# Antibody Fv mutants against a Pseudomonas peptidase

The target is a peptidase from Pseudomonas, possibly a single domain of it: MRRIQPNQELSRKLEIIGSKLELAANDALGQAKEYQGAELIEVLKLITKLYEDVARLKVISEELKQRDCED

The starting Fv, with its heavy chain (HC) and light chain (LC) each numbered sequentially, is: VH: QVQLVESGPALVKPTQTLTLTCSFSGFSLTDSLAYISWIRQPPGKALEWLALITFYDGEYYSSSLKTRLTISKDTSKSQVVLTMTNMDPVDTATYYCARTLIYQPLSVGSFDLWGRGTLVTVSS VL: QPVLTQPPSASGTPGQRVTISCSGSSSNIGGNFVSWYQQVPGTAPKLLIYGNSNRPSGVPDRFSGSKSATSASLAISGLQSEDEADYYCAALESSDTRAVVFGGGTKLTVL

Here is the predicted structure of the unmutated complex.
Amino acid sequence: MRRIQPNQELSRKLEIIGSKLELAANDALGQAKEYQGAELIEVLKLITKLYEDVARLKVISEELKQRDCED
Amino acid sequence: QVQLVESGPALVKPTQTLTLTCSFSGFSLTDSLAYISWIRQPPGKALEWLALITFYDGEYYSSSLKTRLTISKDTSKSQVVLTMTNMDPVDTATYYCARTLIYQPLSVGSFDLWGRGTLVTVSS
Amino acid sequence: QPVLTQPPSASGTPGQRVTISCSGSSSNIGGNFVSWYQQVPGTAPKLLIYGNSNRPSGVPDRFSGSKSATSASLAISGLQSEDEADYYCAALESSDTRAVVFGGGTKLTVL
């Protein structure tokens, strides 16, 4: 039985969270197309923030994975 | 056909205001969750990011140039407009507009589509 | 004044592997995705690599990217004469901004 490195385990958890958030953002985007005008713009702005958060999670996850490989 | 096209070329005298238009076609900023940036390149030199505008009218500017730049859009004409005041010969460059797709998280901070560029010359 | 540092030139012969480095800081490369652009003289830049290591459709798999700490690298294997171009790296200036910083560019010559 091999013990998983702490950074590798955190990286994996963040990958899972990021993937779930991305799926939620994709689903919200599909639903948002039923809105128009100012309501659509506000909803899409919020969804854009979700995608930006997914991007940040992926960067952090990649960095943590690399720290374990360098160690 | 998905494309970006810059207006110009332009010849501008020092101190004058430059106005550039980026016409986009084949996609919607809103449907694509797209940002449009302006980027310039002086002859033989590196690329320099200037500004971007989001589909929801968020405006972001280079910190060193922000007092000279205004970015706006006209969605009905599928255009993004950059205005740069007080032009100087050092501002002579090829100016590009470029697209970022936010719904692709790995693409954040990158430019998947570029216009062909337009030469702006600033001389007396 | 480019924020990201690249060698001003690189060279190789057809069939060789060439790498181009891009050095930044913890705020830009260290905290954000790296992208790479190819610019053939007289043309607009073209996206080669995004998200550190991903290729857009139509970019040959002999182009690859990587990132370690505050540095990134573009590798071109099986070098071909049409690879002669300028290459630029880019990243967000920091995680809190939308401003992008570019490298100074590397002129690749195929001998």

All structures and binding outcomes below are computed predictions, with no experimental measurement behind them.

## The HC contact surface and the polar LC edge

The first mutant is HC F55W+I102L. In CDR-H2, F55 rests against target L44 and T48, and in CDR-H3, I102 also meets T48. Applied to this binder, the pair is predicted to be neutral for binding, and the starting design is retained. W55 spreads over target I41, L44 and K45 and hydrogen-bonds to T48, while L102 only grazes T48, Y51 and E52. Elsewhere, LC K67 gains a salt bridge to target E63, and HC L33 loses target L29. The gains and losses may cancel.

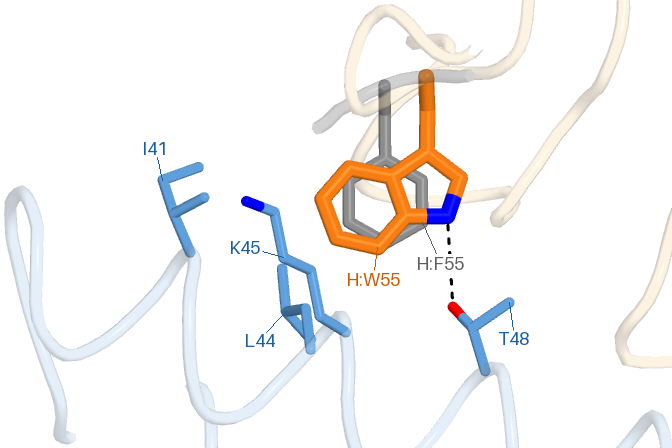
HC F55W is shown with target I41, L44, K45 and T48, with the old side chain in gray, the new one in orange and target residues in blue. The close-ups each come from a single predicted structure, whose polar contacts are dashed; the text follows the consensus of the predictions, so the two can differ.

LC G30S replaces a CDR-L1 glycine that lies at the fringe of target E63. With this mutation, predicted binding comes out stronger, and the mutant becomes the best design so far. S30 is hardly more engaged than the glycine, but the backbone of neighboring LC G31 now hydrogen-bonds to E63. LC K67 forms a salt bridge with the same glutamate, while LC S68 loses its hydrogen bond to target E70. Serine allows fewer backbone conformations than glycine and may settle the loop beside E63.

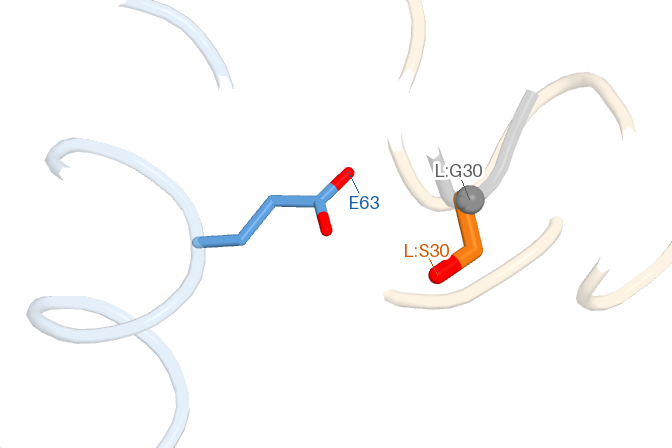
LC G30S is shown beside target E63.

LC R98N alters a CDR-L3 arginine that forms a salt bridge with target E52. Taken on its own, it appears in the model to disfavor binding and is not kept. The complex cannot be placed reliably, so the new contacts are unknown. Asparagine is short and uncharged, and loss of the charge pair is the likely cause.

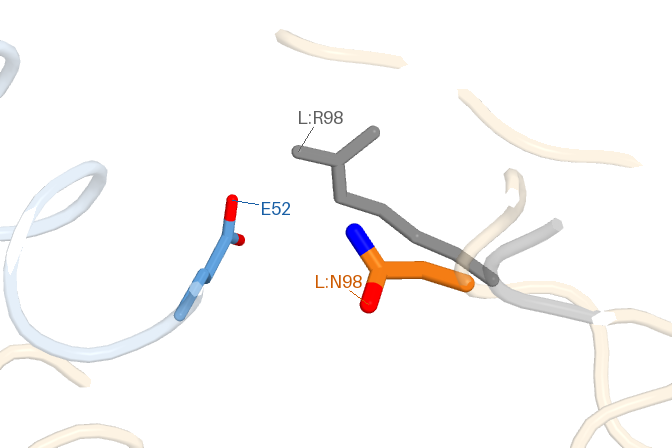
LC R98N is shown with target E52.

## CDR-H1 and CDR-H2

HC L33F changes a CDR-H1 leucine that sits against a hydrophobic patch formed by target L29, L44 and Y51. By prediction, this is a large loss for binding, and leucine stays. No dependable binding geometry emerges. Phenylalanine is suitably nonpolar, but its broad, rigid ring may not fit the available space.

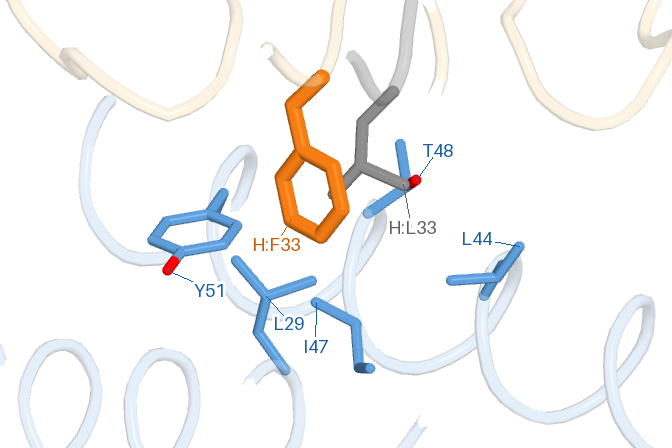
HC L33F is shown with target L29, L44, I47, T48 and Y51.

HC L33M replaces the same leucine, in contact with target L29, L44 and Y51, with an unbranched side chain. Introduced into the binder, it gives a predicted affinity that is compromised, though less severely than with phenylalanine, and it is set aside. The placement is again uncertain. In these surroundings, flexible methionine may fill the patch less well than branched leucine.

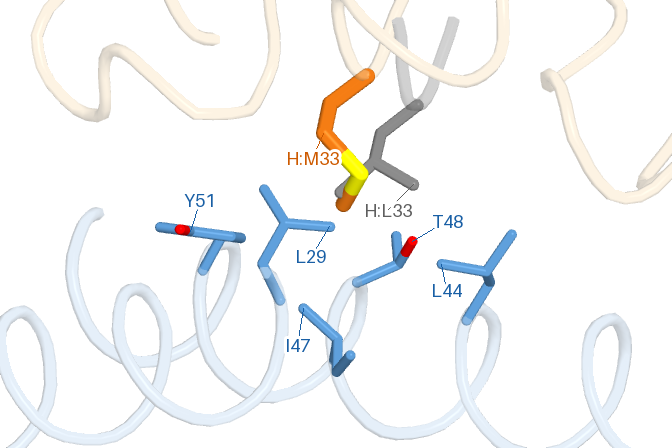
HC L33M is shown with target L29, L44, I47, T48 and Y51.

HC L33F+F55R changes both that leucine and the phenylalanine lying against target L44 and T48. The combination is predicted to be strongly detrimental to binding and is dropped. The model offers no trustworthy interface. Arginine would bring a positive charge to a largely nonpolar surface near target K45, but L33F is already very damaging alone, so the contribution of F55R cannot be judged.

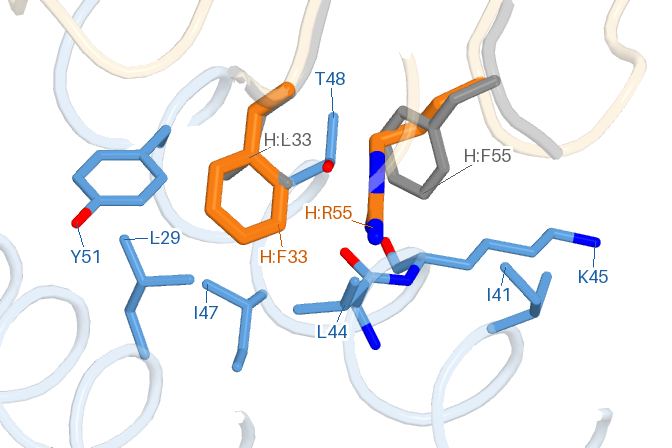
HC L33F+F55R is laid onto the earlier design's pose, with target L29, I41, L44, K45, I47, T48 and Y51.

HC F55H+Y56S changes adjacent CDR-H2 residues, of which F55 covers target L44 and T48 and Y56 leans on target K45. With these mutations, computed binding comes out far weaker than for the best design so far, and neither is kept. The mutant's position on the target is unresolved. Both replacements are smaller and more polar, which probably removes cover from this helix face, including the aliphatic stem of K45. Their separate costs are unknown.

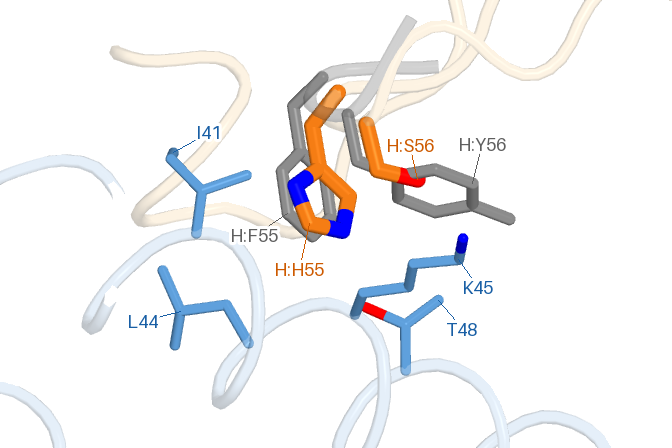
HC F55H+Y56S is laid onto the earlier design's pose, with target I41, L44, K45 and T48.

HC L29I+D57E involves a CDR-H1 and a CDR-H2 residue, neither of which consistently touches the target. Taken together, the mutations appear binding-neutral in the model, and the best design so far is unchanged. The new side chains also stay off the interface, although HC T30 loses its contact with target L44. Conservative exchanges away from the target would be expected to matter little.

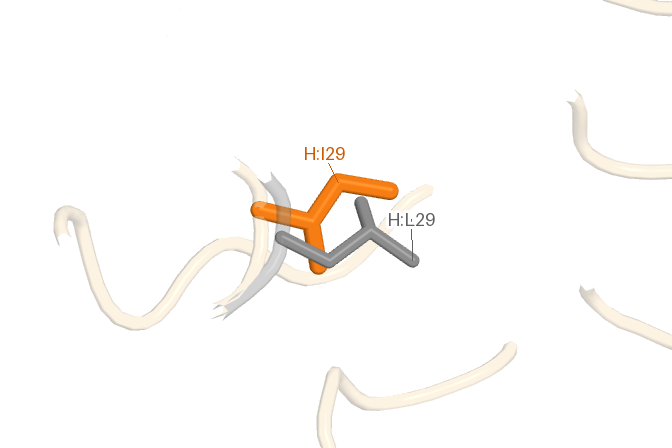
HC L29I is shown, with no target residue close enough to be drawn.

## The CDR-H1 rim and the CDR3 loops

In HC T30I+LC L92R, the original CDR-H1 threonine touches target L44, and the CDR-L3 leucine has no persistent partner on the target. The pair is a predicted gain for binding, and both mutations are carried forward. I30 reaches target I41 as well as L44, R92 forms a salt bridge with target E52, and HC Y56 picks up target T48. Isoleucine keeps threonine's branching while presenting a wholly nonpolar surface, and arginine complements the glutamate. Either or both could account for the gain.

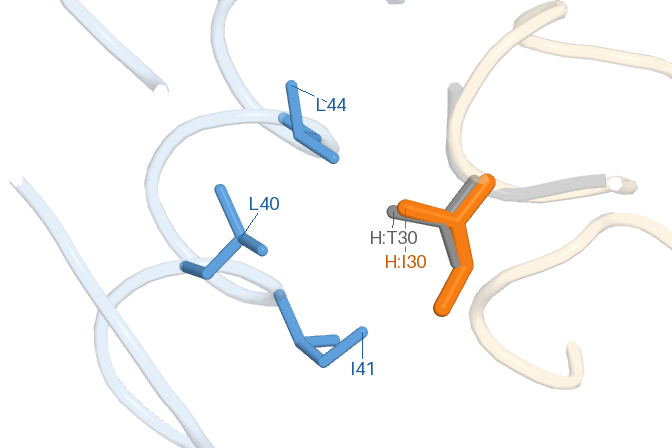
HC T30I is shown with target L40, I41 and L44.

HC S32N+S107A replaces serines in CDR-H1 and CDR-H3 that make no lasting contact with the target. Introduced into the binder, the pair gives an improved predicted affinity, and this mutant becomes the best design so far. Neither new residue engages the target, so the contacts do not explain the result. An indirect effect on loop shape is possible.

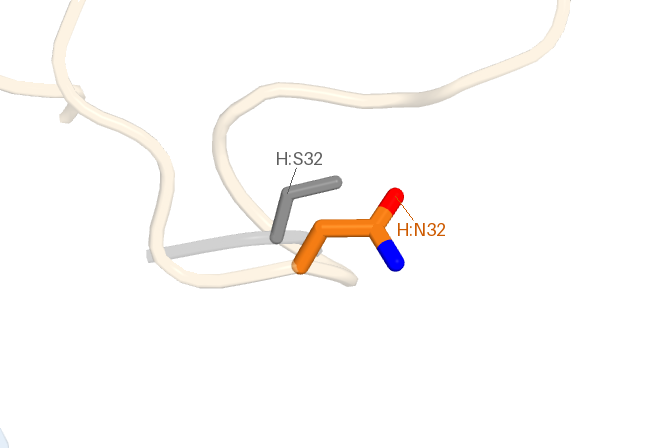
HC S32N is shown, with no target residue close enough to be drawn.

HC L33M+Y103P changes the leucine on target L29, L44 and Y51 together with a CDR-H3 tyrosine that also lies against Y51. Applied to this binder, the combination is predicted to be beneficial for binding, and both mutations are adopted. M33 contacts target L29, L44, I47 and T48, and P103 meets target L29 and Y51. HC I102 and P105 gain contact with Y51, while HC F55 loses target T48 and I102 loses target E52.

Methionine was unfavorable by itself, so its effect may depend on its neighbors. Exchanging a bulky tyrosine for proline could make room for it and stiffen CDR-H3. However, Y103P is not tested alone, and other mutations have accumulated since the single L33M mutant, so this explanation remains tentative.

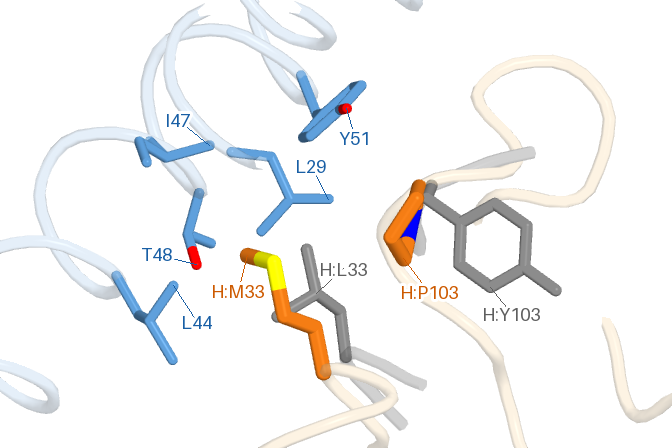
HC L33M+Y103P is shown with target L29, L44, I47, T48 and Y51.

In HC I102V+LC S30N, the outgoing isoleucine sits against target T48 and Y51, and the serine only brushes target E63. With this pair, modelled binding comes out stronger than for the best design so far, and both mutations are retained. V102 keeps the same partners, and N30 remains marginal to E63. The smaller valine may fit more comfortably, or asparagine may suit the CDR-L1 backbone, but the contacts reveal no clear cause.

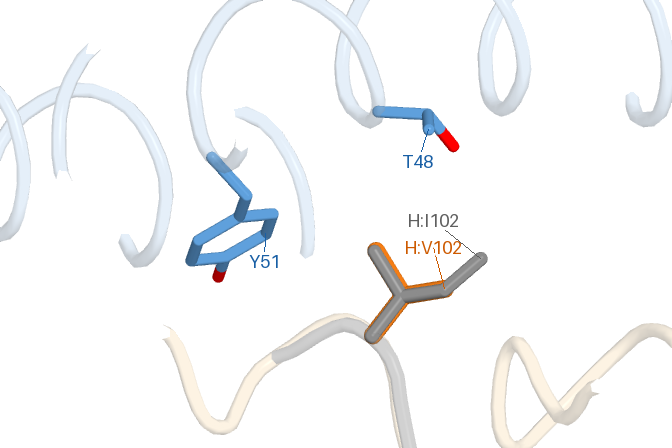
HC I102V is shown with target T48 and Y51.

## The acidic LC edge and the hydrophobic center

LC G31R replaces a CDR-L1 glycine whose backbone hydrogen-bonds to target R56 and E63. Taken on its own, it appears binding-neutral by prediction, and glycine stays. R31 makes only glancing contact with target V59, and the backbone bonds disappear. LC K67 loses its salt bridge to E63, while LC S68 regains its hydrogen bond to target E70. This edge seems able to trade one set of polar contacts for another, and the added charge finds no partner.

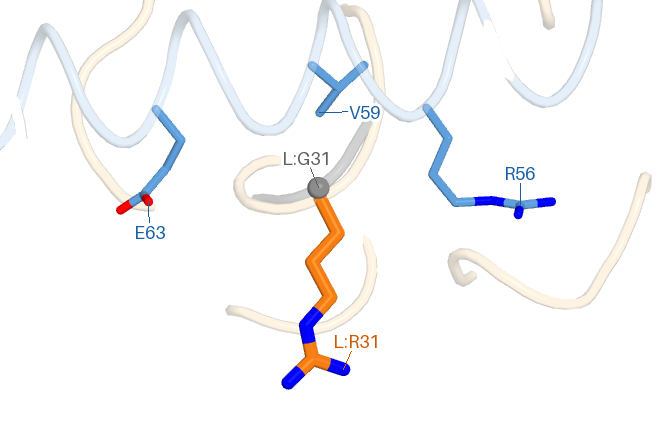
LC G31R is shown with target R56, V59 and E63.

HC M33S shortens a side chain that by now lies among target L29, L44, I47, T48 and Y51. The computed result is a large loss for binding, and methionine is kept. S33 scarcely reaches target L29, and HC I30 loses target L40 and I41. HC Y35 and Y56 gain contact with target T48, and HC P105 with target K58, evidently without compensating. A small polar residue probably leaves the hydrophobic center unfilled.

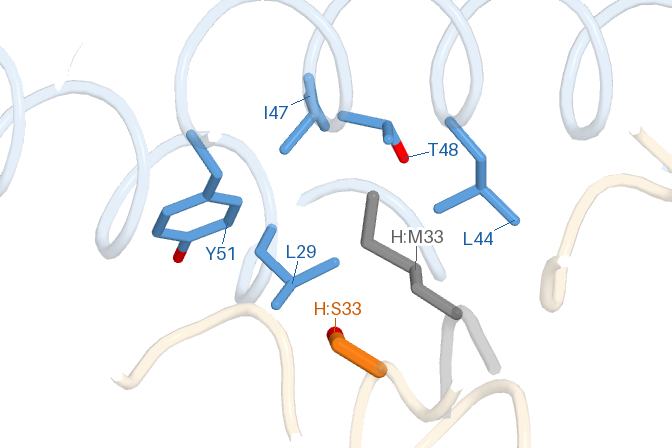
HC M33S is shown with target L29, L44, I47, T48 and Y51.

LC N32E+N52R changes two asparagines. N32, in CDR-L1, skims target V59 and E63, while N52, in CDR-L2, lies against target E62 and hydrogen-bonds to it. Introduced into the binder, the pair gives a severely compromised predicted affinity and is not adopted. E32 only grazes V59, and R52 remains at the margin of E62 without forming a salt bridge. The LC G31 backbone bond to E63 is lost, as are the contacts of HC M33 with target Y51 and HC V108 with target A55. Glutamate may be repelled by the acidic surface, and arginine may be too long to reproduce the asparagine's bond, but the effects cannot be separated.

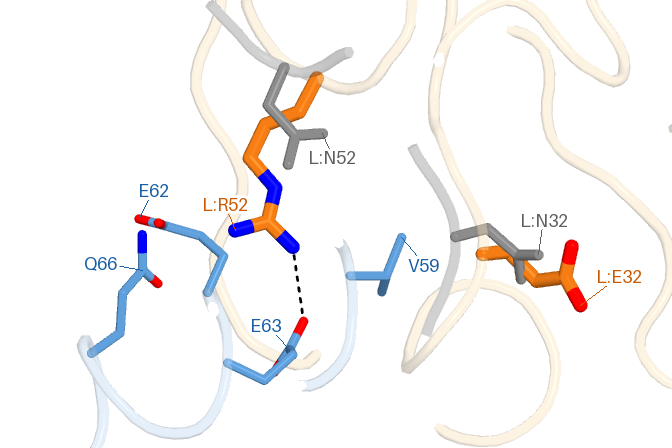
LC N32E+N52R is shown with target V59, E62, E63 and Q66.

## The complete interface

The best design overall carries HC T30I+S32N+L33M+I102V+Y103P+S107A and LC G30N+L92R. It is predicted to bind far better than the starting Fv, and its interface is modelled with confidence.

Its sequence is: VH: QVQLVESGPALVKPTQTLTLTCSFSGFSLIDNMAYISWIRQPPGKALEWLALITFYDGEYYSSSLKTRLTISKDTSKSQVVLTMTNMDPVDTATYYCARTLVPQPLAVGSFDLWGRGTLVTVSS VL: QPVLTQPPSASGTPGQRVTISCSGSSSNINGNFVSWYQQVPGTAPKLLIYGNSNRPSGVPDRFSGSKSATSASLAISGLQSEDEADYYCAARESSDTRAVVFGGGTKLTVL

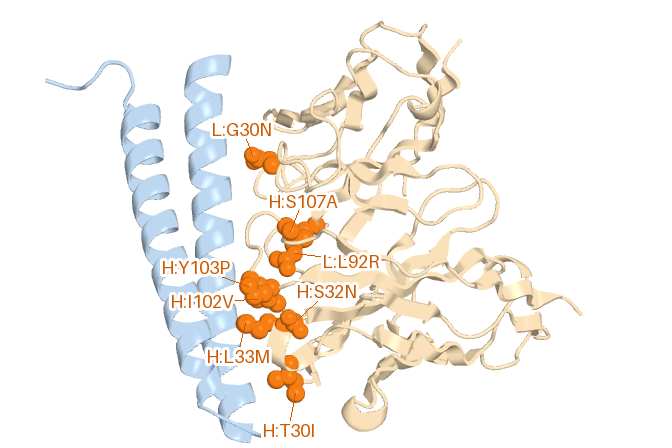
The final complex is shown with the target in pale blue, the binder in pale orange and the side chains that differ from the start as orange spheres.

The predictions favor close nonpolar coverage of the helical surface formed by target L29, L44, I47, T48 and Y51. HC position 33 is central and calls for a medium-sized hydrophobic side chain: leucine in the original setting, or methionine alongside P103. Phenylalanine and serine both fare very poorly there. HC V102 and P103 supply compact contacts around target Y51, and HC I30 extends the coverage to target L40 and I41. Large aromatics at HC 55 and 56 suit target L44 and K45, and making both smaller and more polar is disfavored. HC P105, L106 and V108 and LC F33, none of which was varied, continue the interface over target V54, A55, K58 and V59.

At the polar edge, the predictions favor arginine at LC 98 opposite target E52. The additional bridge from LC R92 is not evident in the final model. Serine or asparagine at LC 30 features in improved designs, and the small neutral asparagines at LC 32 and 52 are best not exchanged together for glutamate and arginine. LC G31 and K67 engage target E63, although those contacts appear replaceable. Adding arginine near the acidic target E62 and E63 brings no predicted gain in either mutant that does so, which suggests that a charge helps only where it is positioned to meet its partner.